A tryptophan on one of the target's helices marks the site considered here, with a loop bearing phenylalanine, methionine and aspartates to one side and lysine-bearing helical surface to the other. The target is the co-chaperone DjlA N-terminal domain-containing protein of a Fulvivirga species, and its partner is a 67-residue minibinder.

Target sequence: MAFKVVMMDEHKILARLFYLLIQADGKVDHRELAMGNTMLIHEKLDQSKFEAFMARMEDCPKHQLIKECINELKMLDTTKQIQYMAWMCLIANADGFMDAREWALIFQIYHKGLNLDKKAIMKRQLEIKTALGKTKANDQL

Starting binder sequence: RRRRRFQRALRRFRWKFQQLADRKGMSEERFKSYMDWFEENIPDEDFTDEDLEEFLEDFLDRFELYA

In silico complex, binder last:
Amino acid sequence: MAFKVVMMDEHKILARLFYLLIQADGKVDHRELAMGNTMLIHEKLDQSKFEAFMARMEDCPKHQLIKECINELKMLDTTKQIQYMAWMCLIANADGFMDAREWALIFQIYHKGLNLDKKAIMKRQLEIKTALGKTKANDQL
Amino acid sequence: RRRRRFQRALRRFRWKFQQLADRKGMSEERFKSYMDWFEENIPDEDFTDEDLEEFLEDFLDRFELYA
Repeated sequence: MAFKVVMMDEHKILARLFYLLIQADGKVDHRELAMGNTMLIHEKLDQSKFEAFMARMEDCPKHQLIKECINELKMLDTTKQIQYMAWMCLIANADGFMDAREWALIFQIYHKGLNLDKKAIMKRQLEIKTALGKTKANDQL
Repeated sequence: RRRRRFQRALRRFRWKFQQLADRKGMSEERFKSYMDWFEENIPDEDFTDEDLEEFLEDFLDRFELYA
């Protein structure tokens, strides 16, 4: 009964996912940061709140962070789970280099942790990318 | 037993990836360097043999789509 009342903060979930992703290769790439910022704008999330959660991602073992992230994602409906994993794919692909460590992390979360369909994630990823392109084109006209 | 399935999966993957890399215009030197790095960085202790096979197919699908 008391264990069912857990309100998940999207800022916390996405900050944890983003932290895990950028820690996978040990370097922060400006293109990944830019895509992370695009995510926050598109999802209408508060950058200051996101950054506050990022600042608290320290000294926790990676396996524990991954496990906690999976548990929190399971509290969301499947559409949200696919949406968030699609953003991680867009961020991981932002620098044009397919880093095995980042992709293994994404696979570990979406497949082993959440049992999501990779084709649904890839489809959603392309839908978001197309929407971003239309928004940019409209702004320039 | 795990080692055998793991190595068979990596050999199939290397062969498929080499064909894909050739179609994408990657030099043999760059492919070899990337493949050596890839094999060193797979987190194999967290993956079952089935997980590894599925991960490798997922990686190829994404490489063909994005790279």

All structures are predicted, and every verdict on binding is computed from them rather than measured. At the start, the binder's second helix lies along target residues Phe97 to Ala100, the following loop reaches Lys112, and the third helix covers Trp103 and Phe107. Each mutant is made from the incumbent, the best design so far. Mutations always belong to the binder, and the residues they contact belong to the target.

Glu54Gln+Arg62Gln removes two charges from the third helix, where Glu54 touches Phe107 and hydrogen-bonds to His111, and Arg62 rests on Trp103 and bonds to Gln125. Relative to the starting design, the pair strengthens the predicted association and becomes the incumbent. Gln54 keeps only Phe107, while Gln62 retains the arginine's partners and adds Cys89, Met98 and Lys118. A neutral amide plausibly sits better beside Lys118 than a positive charge does, although neither mutation is isolated.

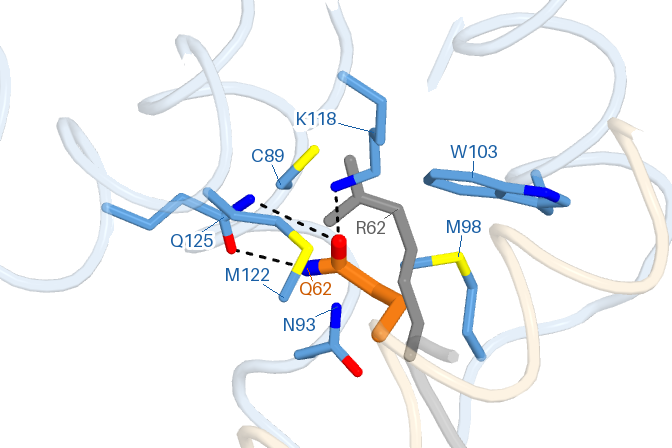
Arg62Gln, with the old side chain in gray, the new in orange, and target residues including Cys89, Trp103, Lys118 and Gln125 in blue. Throughout, dashed lines are the polar contacts of just the one model drawn; some don't hold up in repeat predictions, and the text doesn't count them.

Phe47Trp+Phe55Ile alters a loop residue touching Phe107, Gln108 and Lys112, and a third-helix residue lying against Trp103, Ala104 and Phe107. Checked in silico, the mutant looks like a downgrade. Trp47 reaches only Phe107, Ile55 keeps the same partners, and the binder's Asn41 and Pro43 lose contacts, which suggests that the new shapes unsettle the loop.

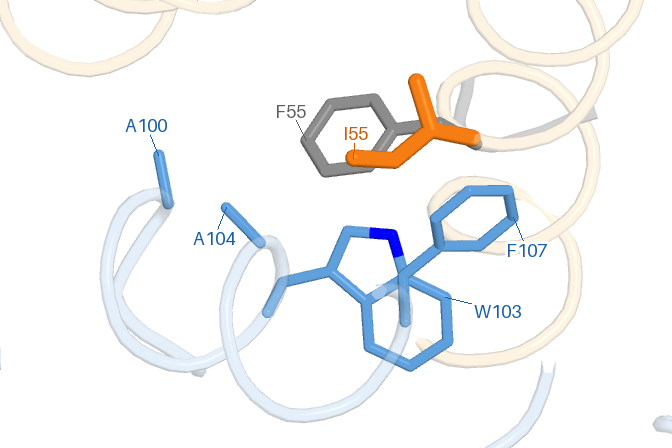
Phe55Ile beside target residues Ala100, Trp103, Ala104 and Phe107.

Tyr34Gln replaces a second-helix ring that leans on Phe97 and hydrogen-bonds to the Met98 backbone. Taken alone, it is predicted to bind far more tightly than the incumbent, and it is carried forward. Gln34 bonds to Asp99 and the Ala100 backbone, while the binder's Arg30 gains a salt bridge to Asp95 and Trp37 shifts onto Ala100 and Arg101. The slimmer amide probably lets this helix settle against the polar groups of the target loop.

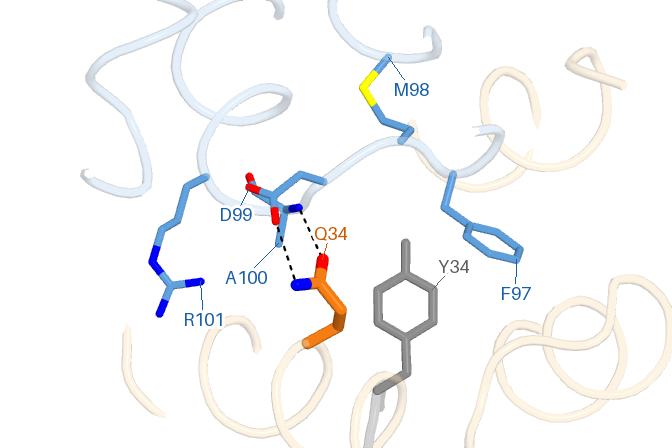
Tyr34Gln along target residues Phe97 to Arg101.

Phe59Tyr+Tyr66Phe adds a hydroxyl to the third-helix ring touching Met98 and Trp103, and removes one from the ring touching Asn93. Put simply, the modelled binder sticks much as before, and the incumbent stays. Tyr59 adds a hydrogen bond to the Met98 backbone, and Phe66 adds Leu90 and Lys129. The new bond may only repay the cost of taking a hydroxyl out of water.

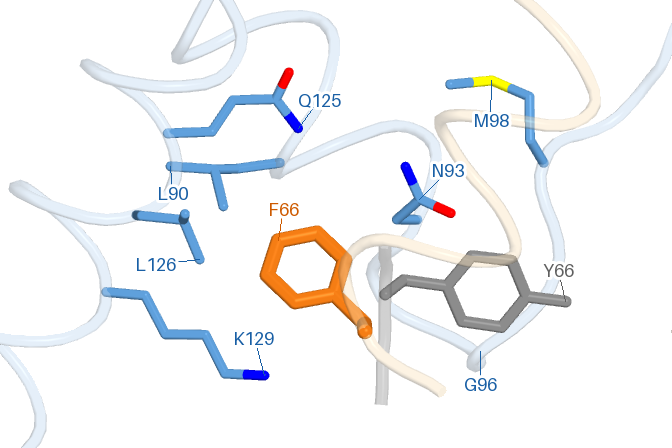
Tyr66Phe among target residues including Leu90, Asn93 and Lys129.

Phe38Tyr+Phe47Leu+Phe55Leu+Gln62His changes the second-helix ring on Ala100, both rings on Phe107, and the glutamine now bonded to Asn93 and Gln125. The computed binding outlook is likely negative. Tyr38 and Leu47 keep their partners, but Leu55 loses Ala104, and His62 loses Met98 and the Asn93 bond. Reduced hydrophobic bulk or a poorer polar fit could each be responsible.

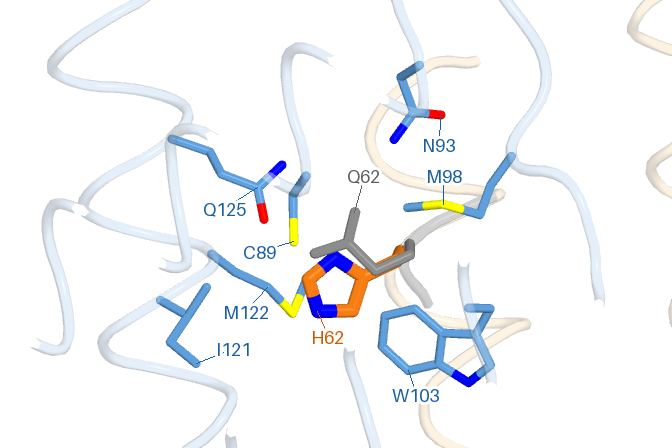
Gln62His with target residues including Cys89, Asn93, Trp103 and Gln125.

Asp51Glu lengthens a third-helix acid that hydrogen-bonds to His111. Computationally, this mutant binds less favorably than the incumbent. Glu51 trades that bond for a salt bridge with Lys112, while the binder's Pro43 leaves Ala104 and Asp58 leaves Phe107. Since the charge is unchanged, the extra reach seems to be the problem, and a new salt bridge need not be a net gain.

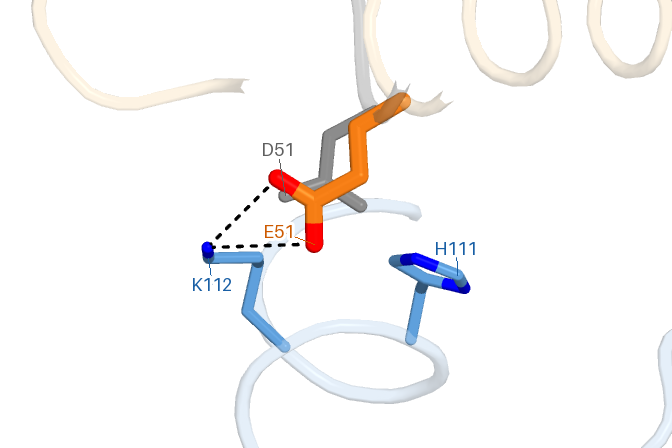
Asp51Glu next to target residues His111 and Lys112.

Phe38Tyr+Phe55Tyr+Asp58Gln+Phe63Ala adds hydroxyls to rings on Ala100 and Trp103 and removes a ring touching Phe97. It also neutralizes Asp58, which lies against Trp103 and Phe107, hydrogen-bonds to Tyr110 and pairs with Lys118. The predicted association is essentially unaltered, and the incumbent remains. Tyr55 bonds to the Ala100 backbone, Gln58 keeps the Tyr110 bond without the salt bridge, and Ala63 makes no lasting contact. Gains and losses may cancel.

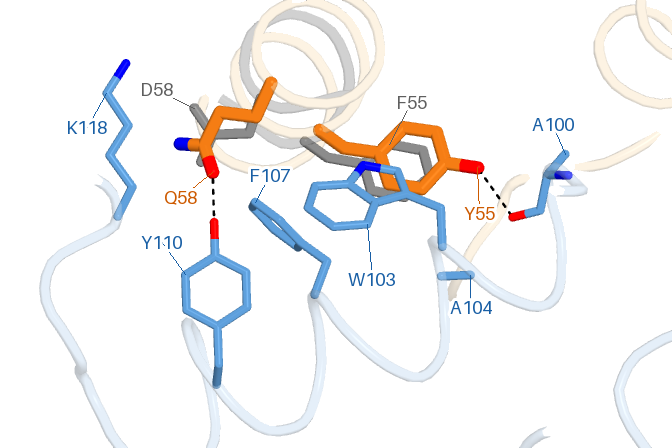
Phe55Tyr and Asp58Gln facing target residues including Ala100, Trp103, Tyr110 and Lys118.

Asp58Leu+Phe59Trp makes the partner of Tyr110 and Lys118 hydrophobic and enlarges the ring on Met98 and Trp103. In silico, this looks like a large downgrade. Leu58 keeps its neighbors but forms neither polar bond. Trp59 bonds to the Met98 backbone, yet the binder's Met26 and Arg30 lose contacts with the target loop. Both unsatisfied polar groups and crowding are plausible causes.

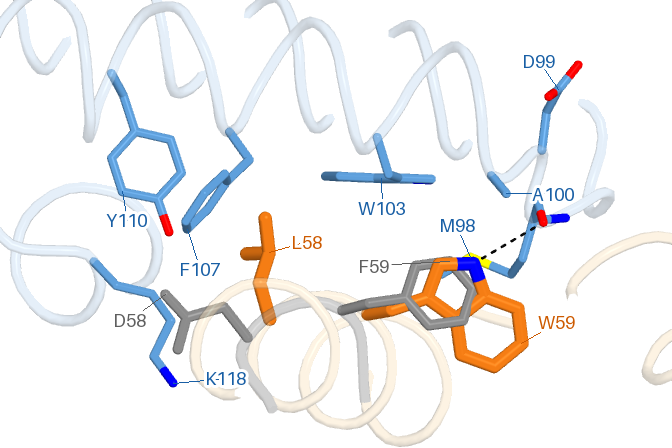
Asp58Leu and Phe59Trp with target residues including Met98, Trp103, Tyr110 and Lys118.

Asp51Ser+Tyr66Gln alters opposite ends of the third helix, which contact His111 and Asn93 respectively. By prediction, the mutant may well bind less tightly than the incumbent. Gln66 still meets Asn93, but Ser51 merely grazes Phe107, and the binder's Pro43 and Phe47 lose contacts. Loss of the His111 bond, shared with Asp51Glu, may contribute.

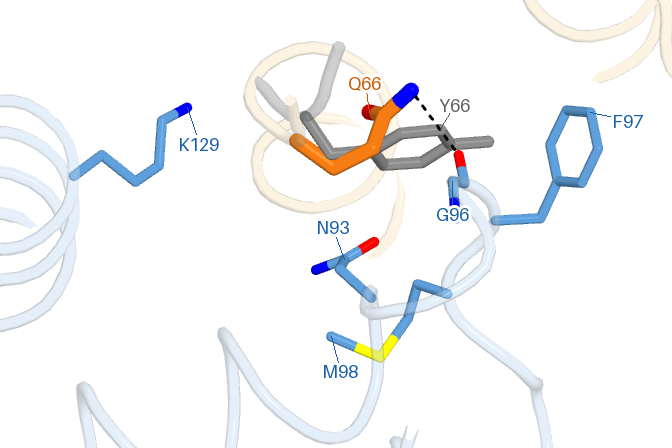
Tyr66Gln near target residues including Asn93, Phe97 and Lys129.

Arg30Glu+Gln34Met+Phe55Tyr+Phe59Met reverses the charge facing Asp95, replaces the amide bonded to Asp99 and Ala100, and alters two rings on Trp103. In short, the binder is expected to stick far less tightly. Tyr55 and Met59 keep their partners, whereas Glu30 and Met34 have no stable contact. Repulsion from Asp95 and the missing amide probably loosen the second helix, although the mutations cannot be separated.

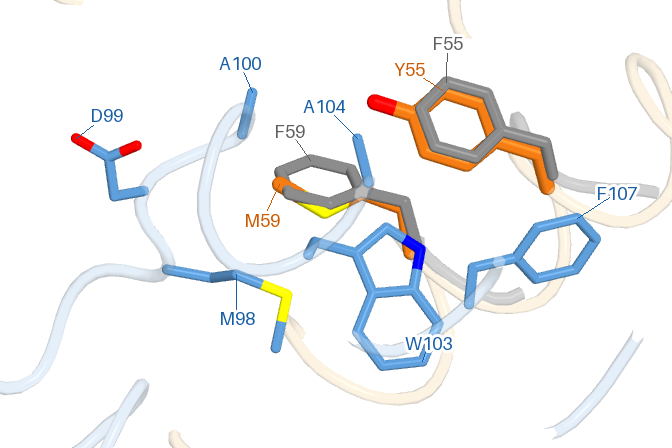
Phe55Tyr and Phe59Met against target residues including Met98, Trp103 and Phe107.

Asp58Val places a branched hydrophobic side chain where the acid engages Trp103, Phe107, Tyr110 and Lys118. The predicted binding outlook is strongly negative. Val58 retains only Phe107, and the binder's distant Arg30 and Gln34 lose their bonds to Asp95 and Asp99. Read alongside the leucine and glutamine mutants, this suggests that position 58 needs a polar group able to bond to Tyr110, perhaps more than it needs a charge.

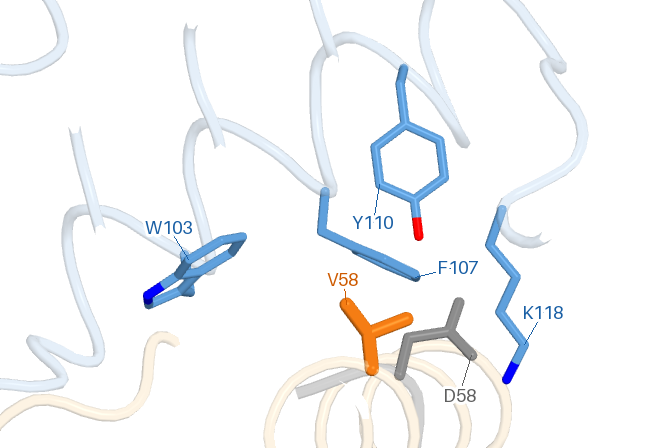
Asp58Val amid target residues Trp103, Phe107, Tyr110 and Lys118.

Arg30Leu+Ala67Glu replaces the arginine that pairs with Asp95 and leans on Phe97, together with a terminal residue lacking a regular partner. Computationally, the mutant binds comparably to the incumbent, which is retained. Leu30 keeps Phe97, and Glu67 stays free. The Asp95 salt bridge thus appears dispensable, at least when a hydrophobic side chain still covers Phe97.

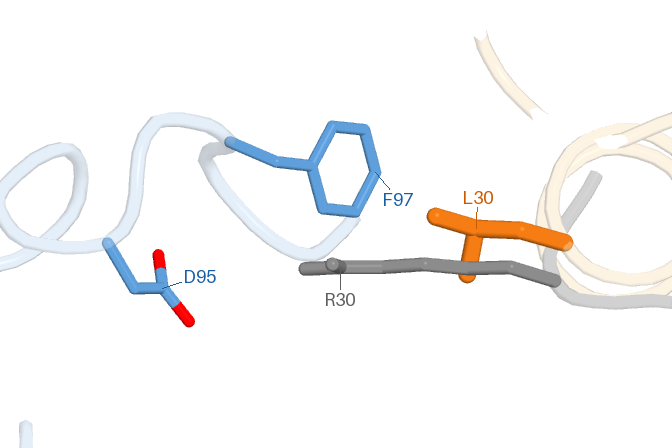
Arg30Leu beside target residues Asp95 and Phe97.

Arg30Thr+Gln34Glu+Pro43Tyr+Gln54Pro changes the partners of Asp95, Asp99, Ala104 and Phe107, respectively. Relative to the incumbent, the set weakens the modelled association. Thr30 keeps only Phe97, Glu34 retains the Ala100 backbone bond but not the Asp99 bond, Tyr43 disengages, and Pro54 touches Phe107 and His111. An acid beside Asp99 and a proline within a helix are both credible liabilities.

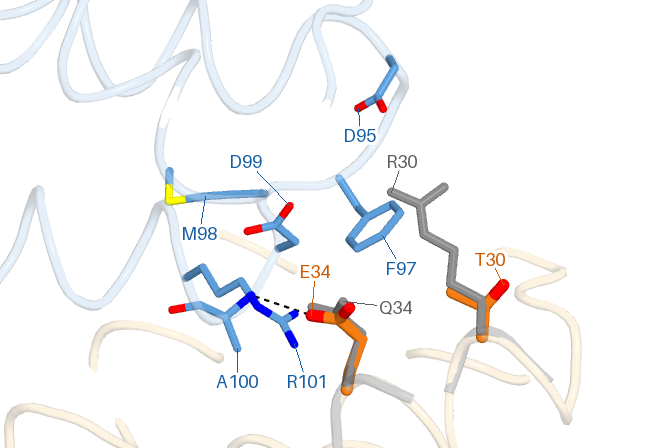
Gln34Glu and Arg30Thr with target residues including Asp95, Phe97, Asp99 and Ala100.

Arg30Lys+Gln34His+Phe38Leu+Tyr66Trp varies the second-helix residues on Asp95, Asp99 and Ala100 and enlarges the ring on Asn93. Assessed in silico, it appears to be a downgrade. Trp66 adds Leu90, Lys129 and a bond to Gln125, and Leu38 keeps Ala100. However, Lys30 loses Asp95, and His34 exchanges the glutamine's hydrogen bonds for one to the Met98 backbone. That echo of the original tyrosine may explain part of the decline.

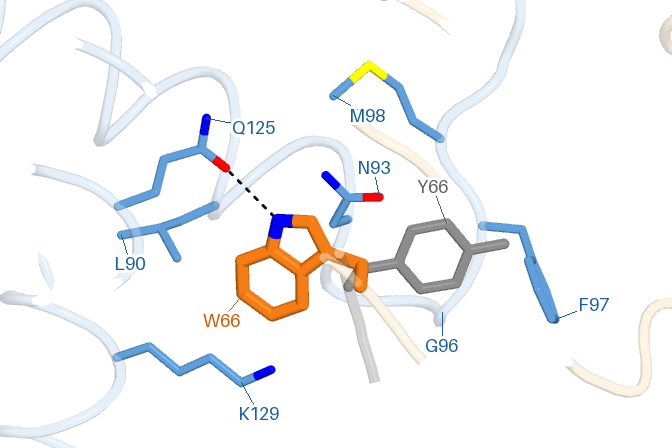
Tyr66Trp among target residues including Leu90, Asn93, Gln125 and Lys129.

Tyr66Phe removes just the hydroxyl from the ring touching Asn93. Taken alone, it is predicted to bind about as tightly as the incumbent, and it is not adopted. Phe66 additionally reaches Leu90, Gln125 and Lys129. The hydroxyl seems unnecessary, but the contacts do not explain why a wider footprint brings no benefit.

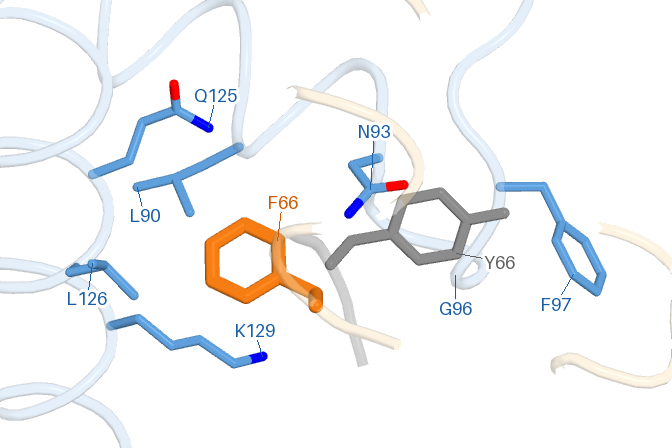
Tyr66Phe with target residues including Leu90, Asn93, Gln125 and Lys129.

Phe47Asn+Phe55Met replaces the loop ring touching Phe107 and Lys112 and the helical ring on Trp103, Ala104 and Phe107. Put simply, the modelled binder sticks less tightly. Asn47 only skims Lys112, and Met55 keeps its backbone bond to Trp103 but no longer lies against it. As with the earlier changes to this pair, the replacements probably fit the hydrophobic patch less well than two phenylalanines do.

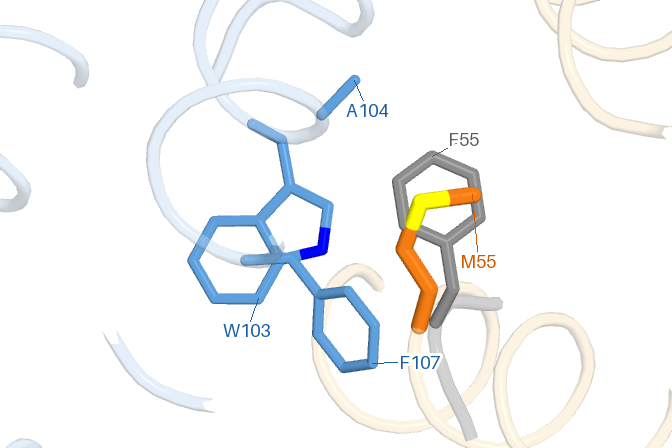
Phe55Met beside target residues Trp103, Ala104 and Phe107.

Arg1Gln+Phe59Tyr+Leu65Ala+Tyr66Phe revisits the rings on Met98 and Asn93, changes the free amino-terminal residue, and trims a leucine lying against Met122, Gln125 and Leu126. The computed binding outlook is likely positive, and the mutant becomes the incumbent. Gln1 stays free, Tyr59 bonds to the Met98 backbone, and Ala65 only brushes Met122, while Phe66 takes over the leucine's partners and touches Lys129. Because the two ring mutations are neutral as a pair, the gain seems to need at least one of the others. Most plausibly, the alanine makes room for Phe66 on this target helix.

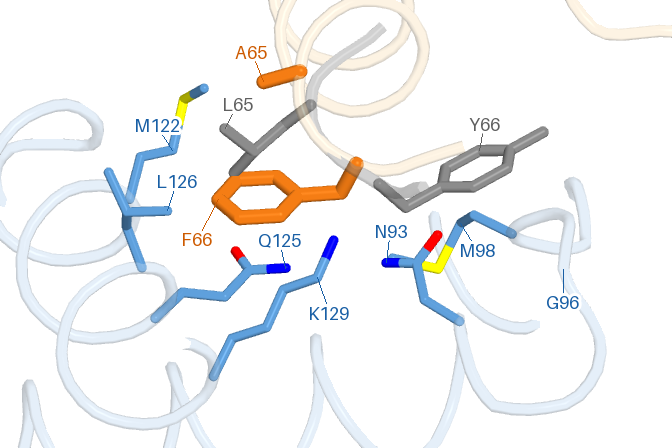
Tyr66Phe and Leu65Ala with target residues including Met122, Gln125, Leu126 and Lys129.

Asp51Glu+Phe66Met lengthens the acid bonded to His111 and replaces the ring on Met122, Gln125, Leu126 and Lys129 with a flexible chain. Computationally, the mutant binds unfavorably compared with the incumbent. Glu51 makes only glancing contacts, Met66 touches just Asn93 and Lys129, and the binder's Asp44 loses its bonds to Gln108 and Lys112. Since Asp51Glu alone is detrimental in the previous incumbent, the methionine need not be to blame.

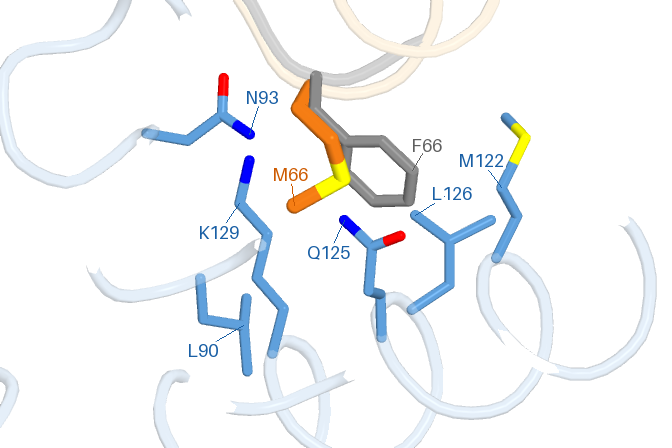
Phe66Met among target residues including Asn93, Met122, Leu126 and Lys129.

The best design overall carries Arg1Gln+Tyr34Gln+Glu54Gln+Phe59Tyr+Arg62Gln+Leu65Ala+Tyr66Phe. Its interface is confidently modelled, and it is predicted to bind far better than the starting design.

Final binder sequence: QRRRRFQRALRRFRWKFQQLADRKGMSEERFKSQMDWFEENIPDEDFTDEDLEQFLEDYLDQFEAFA

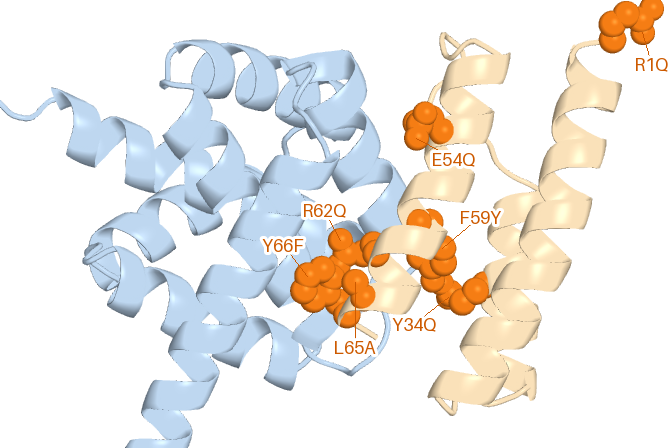
The final complex, with the target in pale blue, the binder in pale orange, and side chains that differ from the start as orange spheres.

The predictions favor a binder that covers the target's Met98, Trp103 and Phe107 with phenylalanine-sized rings at positions 47, 55 and 59, where tyrosine is also accommodated at the latter two. Around this core, they favor well-placed polar groups: glutamine at 34 for Asp99 and the Ala100 backbone, a short aspartate at 51 for His111, and a hydrogen-bonding side chain at 58 for Tyr110. Glutamine at 62 and a phenylalanine at 66 beside a small residue at 65 also appear suitable, though their gains are seen only in combinations. The clearest things to avoid are a hydrophobic residue at 58 and a longer acid at 51, and, less certainly, acids facing the target's Asp95 and Asp99 or loss of the rings on Phe107.